User: An isoleucine on the first strand of RelE, a bacterial addiction module toxin, offers a hydrophobic side chain to a nanobody. How does the binder sit around it?

Target sequence: MKYEIITTNAFKKGLKTAKKRGKDLQKLTGIVETLAQDKQLSAKHKDHALTGNYANTRECHIEPDWLLIYERIEDQLVLILLNTGSHSDLF

Starting nanobody: DVQLVESGGGLVQAGGSLRLSCAASGFPLSRYVMYWGRQAPGKGREWVSDITLSARYIYYASSVKGRFTISRDNAKNTLYLQMNNLKPEDTALYYCVKQGGWYRPDDEVWGQGTQVTVSS

Model: That is target I6, which lies against binder V33. CDR3 pairs with the same strand, while CDR2 reaches across the neighbouring sheet. Numbering runs sequentially along each chain. Every structure and outcome here is predicted, with no binding measurements involved.

User: Taking the starting nanobody as the reference, what do T52K and Q99Y do?

Model: Binder T52 grazes target L82, and Q99 in CDR3 hydrogen-bonds to target T7. Predicted affinity falls, so the reference stays. The mutant cannot be placed reliably; either larger side chain might crowd the interface.

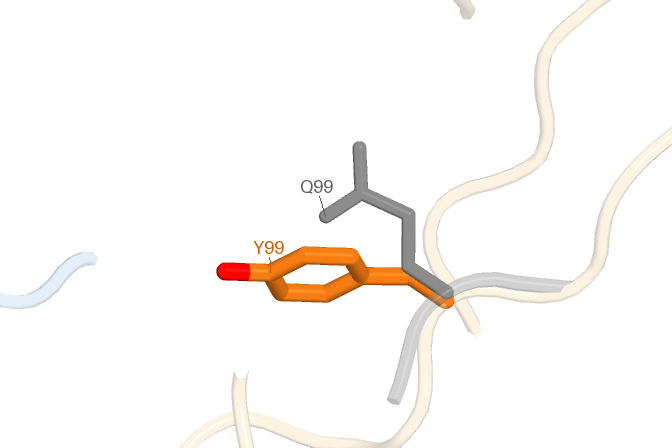
Q99Y, with the old binder overlaid on the new pose, the old side chain gray and the new orange; target residues, otherwise blue, are too distant to draw. Only one of the repeated predictions is pictured each time, with dashes for its possible hydrogen bonds; the text goes by what most predictions agree on, which may be fewer bonds.

User: What about Y32F with R56G?

Model: Y32 in CDR1 brushes target E4 and I6, while R56 in CDR2 bonds to the target's A55 backbone and salt-bridges its E71. Predicted affinity holds level, and neither swap is kept. Neither new residue has a stable contact, suggesting that this salt bridge is dispensable.

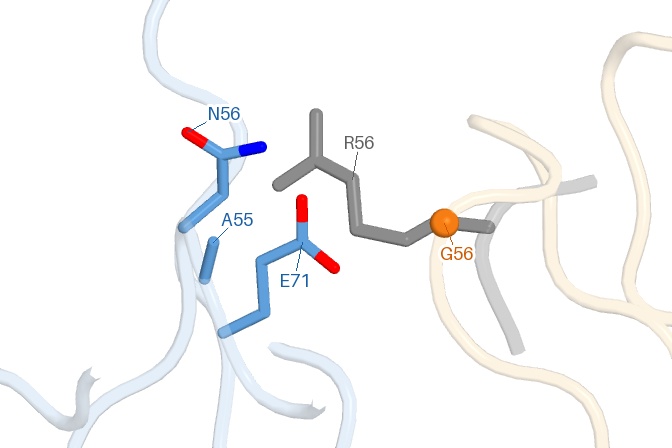
R56G beside target A55, N56 and E71.

User: And S54R?

Model: S54 in CDR2 has no lasting partner. With arginine, predicted affinity rises, and this mutant becomes the reference. R54 forms a salt bridge with target D75, and binder W47 and D50 add contacts around target N9 and A10. Reaching an unused negative charge probably drives the gain.

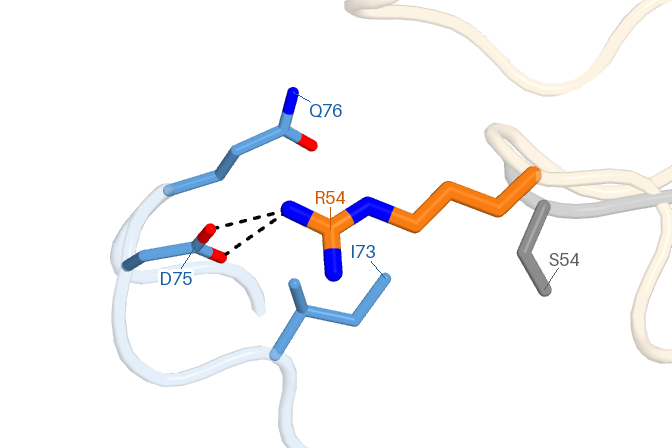
S54R with target I73, D75 and Q76.

User: What happens with Y57W and G101F?

Model: Y57 in CDR2 rests on target L82, and G101 in CDR3 skims target I5. Predicted affinity rises, so both swaps join the reference. W57 covers target Y54, T57 and L82 and hydrogen-bonds to that threonine, while F101 lies against target E4 and I6. Added burial plausibly outweighs a lost salt bridge between binder R31 and target E4, though this mutant cannot divide the credit.

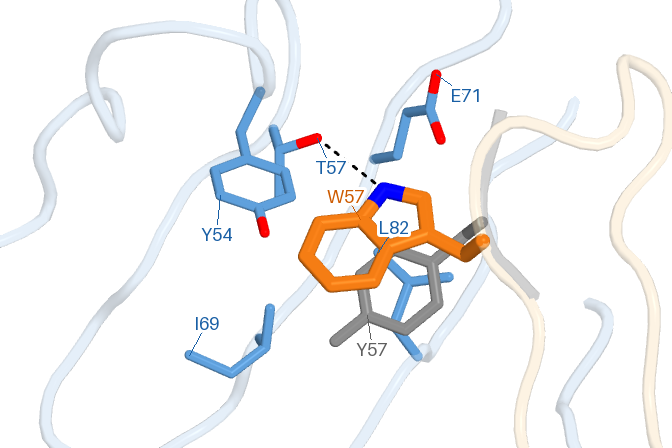
Y57W among target Y54, T57, I69, E71 and L82.

User: How does S30N fare?

Model: S30 in CDR1 just reaches target Q76. Predicted affinity is essentially unchanged, and serine stays. N30 bonds to target Q76 through its own backbone, which probably needs no particular side chain.

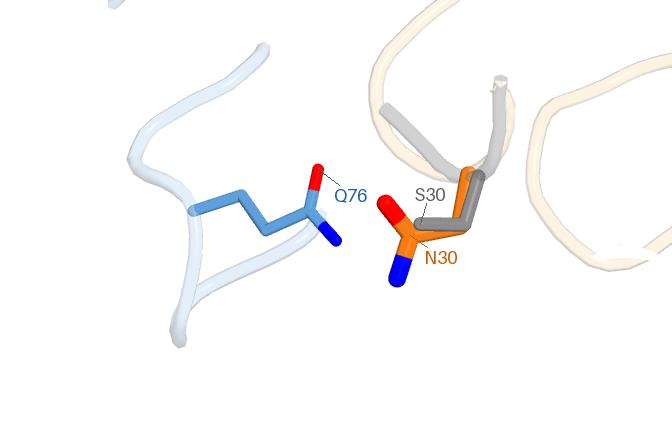
S30N next to target Q76.

User: What about D50S?

Model: D50 in CDR2 nestles against target T8 and N9, hydrogen-bonding to that asparagine and to the backbone of target N9 and A10. Predicted affinity falls steeply, and the swap is dropped. No dependable pose emerges; a short, neutral serine likely cannot replace a carboxylate accepting several bonds at the start of a helix.

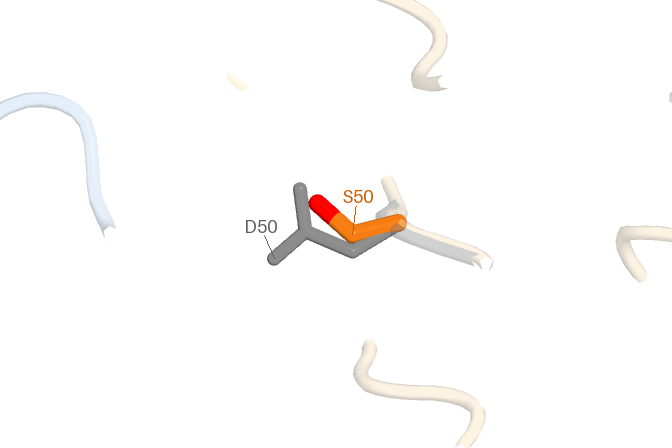
D50S, with the old binder overlaid on the new pose and no target residue near enough to draw.

User: And Q99D?

Model: Binder Q99 touches target I6 and hydrogen-bonds to the target's T7 backbone and K12. Predicted affinity falls, so glutamine remains. Aspartate salt-bridges target K12 but loses both strand contacts, and binder V33 and D50 lose their packing against target T8. The charge pair apparently cannot repay those losses.

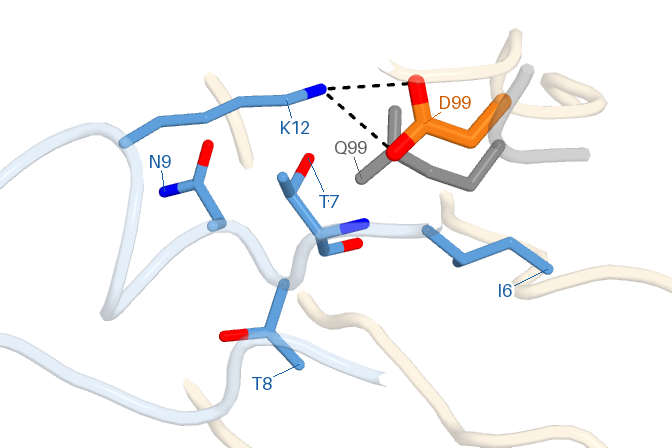
Q99D with target I6, T7, T8, N9 and K12.

User: What does T52S do?

Model: Binder T52 only brushes target T8 and L82. There is a large fall in predicted affinity, and threonine is retained. Serine makes no stable contact, but so small a loss hardly explains the result. The missing methyl may support the shape of CDR2.

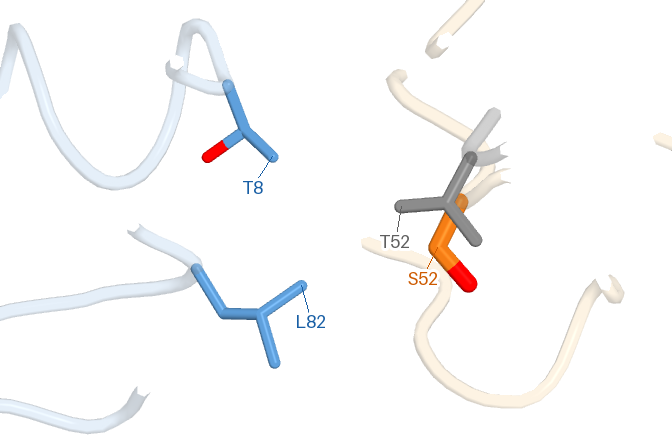
T52S near target T8 and L82.

User: How about R104S?

Model: R104 in CDR3 forms a salt bridge with target E4. Predicted affinity barely moves, and the reference stands. Serine has no steady partner, so the bridge seems to add little, perhaps because water competes for both charges.

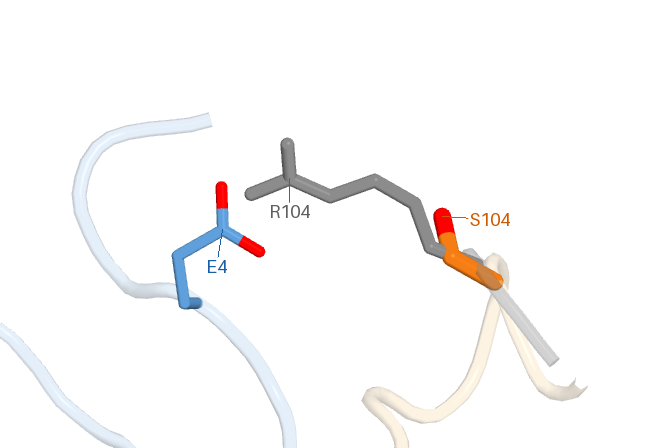
R104S beside target E4.

User: What about Y32I with V33Q?

Model: Binder Y32 grazes target I6, and V33 sits against target I6 and T8. Predicted affinity falls sharply, and both swaps are discarded. I32 loses contact, Q33 keeps only target I6, and binder D50 loses a hydrogen bond to target N9. A longer, polar residue at 33 may disturb this snug patch, though either swap could be responsible.

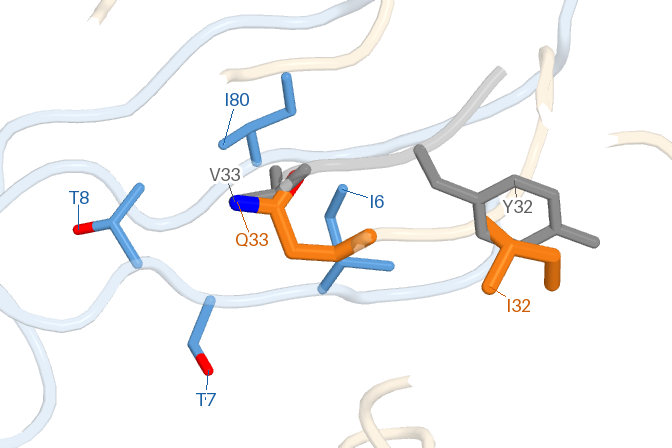
V33Q and Y32I with target I6, T7, T8 and I80.

User: And Y35S with R56V?

Model: Binder Y35 leans on target N9, while R56 engages the target's A55 backbone and E71. Predicted affinity falls, leaving the reference as it is. S35 hydrogen-bonds to target N9, and V56 touches target E71. Binder R54 switches from target D75 to E71, and binder W57 lets go of target T57. Since R56 could be removed earlier, lost tyrosine packing or a rearrangement around valine seems likelier than lost charge to explain this.

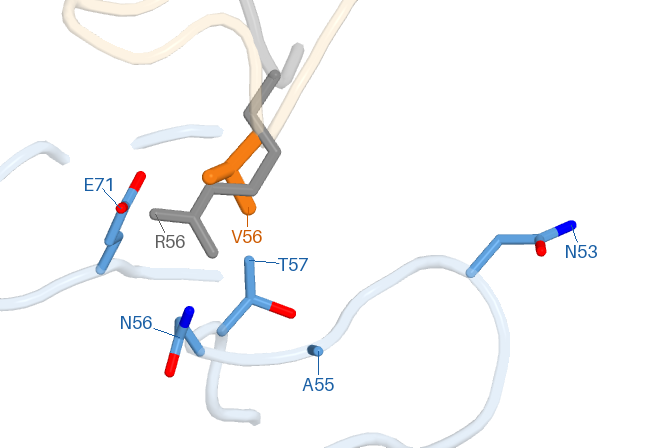
R56V among target N53, A55, N56, T57 and E71.

User: What does S30G do?

Model: Binder S30 lightly touches target Q76. Predicted affinity stays about level, and the swap is not adopted. Glycine keeps the same faint contact; as with asparagine, the side chain appears to matter little.

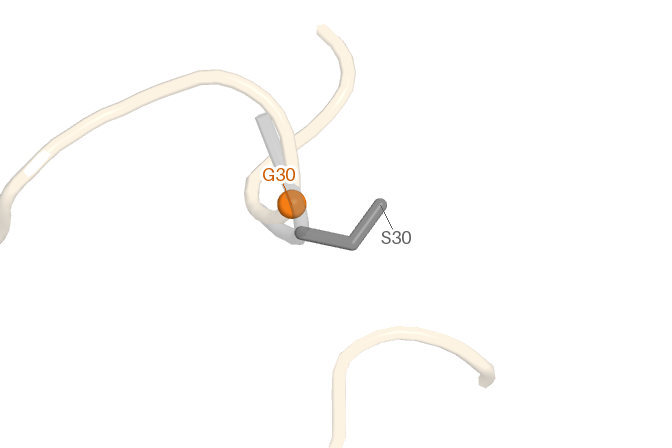
S30G, with no target residue close enough to show.

User: How does F101V fare?

Model: Binder F101 lies across target E4 and I6. Predicted affinity falls a long way, so phenylalanine stays. Valine merely skims target E4 and I5, and binder V33 and D50 lose contacts too. The ring probably provides a reach over target I6 that valine and glycine lack.

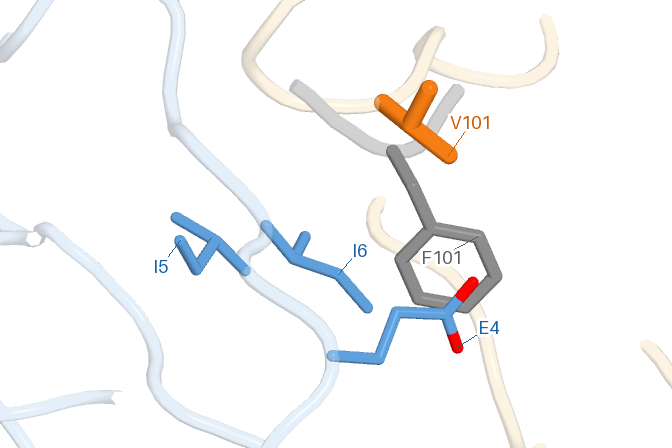
F101V with target E4, I5 and I6.

User: What about Y32D with V33W?

Model: Binder Y32 sits at the edge of target I6, and V33 fits against target I6 and T8. Predicted affinity falls heavily, and neither swap carries forward. The pose is too uncertain to read contacts. Tryptophan may be too bulky, or aspartate unwelcome beside a hydrophobic patch.

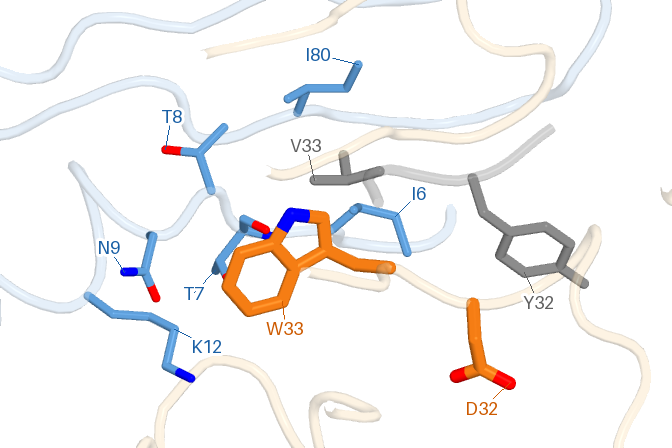
V33W and Y32D with target I6, T7, T8, N9, K12 and I80.

User: And W57R?

Model: Binder W57 covers target Y54, T57 and L82, with a hydrogen bond to the threonine. Predicted affinity rises, making this mutant the reference. Arginine keeps all three packing partners and bonds instead to the backbone of target N53. Its long stem seems to stand in for the ring while its tip reaches a carbonyl.

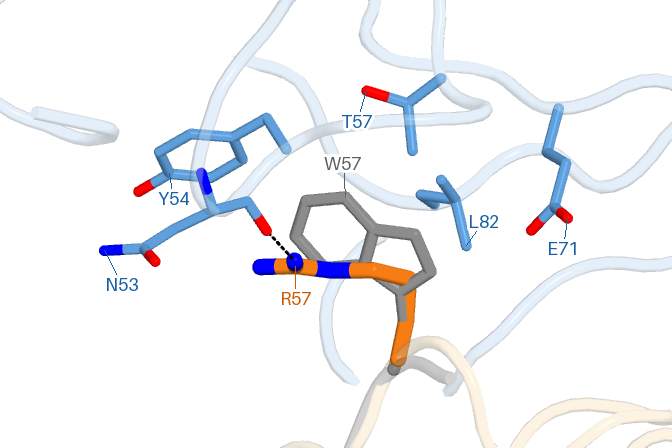
W57R among target N53, Y54, T57, E71 and L82.

User: What happens with Q99E?

Model: Binder Q99 still touches target I6 and bonds to the target's T7 backbone and K12. The fall in predicted affinity is large, and glutamine is kept. Glutamate retains target I6 and salt-bridges target K12, but the backbone bond disappears and binder D50 loses contacts. Both acids lack glutamine's amide donor, which may explain why both fare worse.

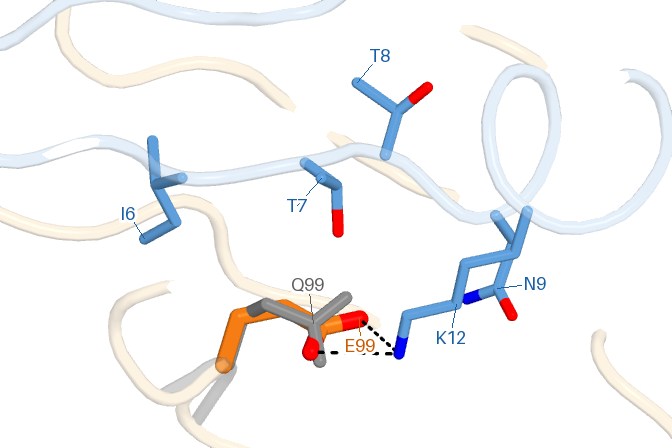
Q99E with target I6, T7, T8, N9 and K12.

User: How about V33L?

Model: Binder V33 rests on target I6 and T8. Predicted affinity falls sharply, so valine remains. Leucine touches the same pair, but binder S30, L53 and E108 lose contacts with target Q76, V78 and K12, respectively. The extra bulk may nudge the whole nanobody out of position.

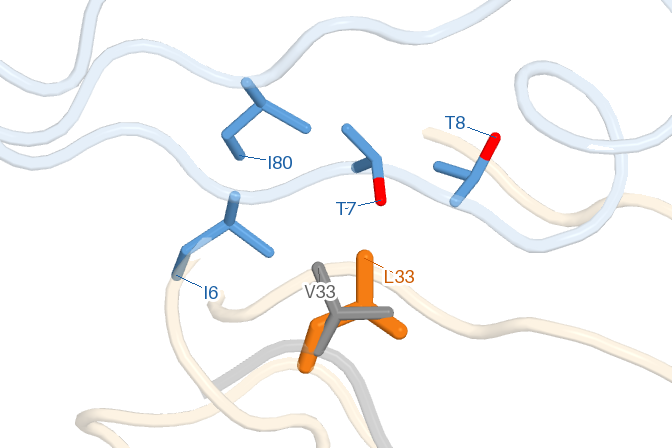
V33L beside target I6, T7, T8 and I80.

User: Which design comes out best overall?

Model: The one carrying S54R, Y57R (by way of tryptophan) and G101F. Its predicted affinity is far above the starting nanobody's, with moderate confidence in the modelled interface.

Final sequence: DVQLVESGGGLVQAGGSLRLSCAASGFPLSRYVMYWGRQAPGKGREWVSDITLRARRIYYASSVKGRFTISRDNAKNTLYLQMNNLKPEDTALYYCVKQGFWYRPDDEVWGQGTQVTVSS

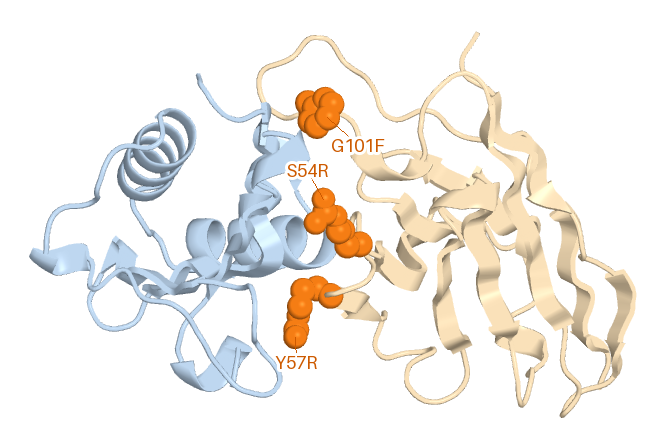
The final complex, with the target pale blue, the binder pale orange and side chains that differ from the start as orange spheres.

User: What does this target want from a binder?

Model: The predictions favor a close fit along target E4 to A10: an aromatic ring at binder position 101, a compact valine at 33, aspartate at 50 for the helix backbone, and glutamine at 99 for the strand. Binder W102 and Y103 also hold target I5, though no swap tests them.

In CDR2, they favor threonine at 52, arginine at 54 to meet target D75, and arginine at 57 to combine packing with a backbone bond. Binder positions 30 and 104 look tolerant, as 56 may be.

They argue against extra bulk at 33, acids at 99, and smaller side chains at 50, 52 or 101. A salt bridge alone does not ensure higher predicted affinity, especially when it costs a backbone hydrogen bond.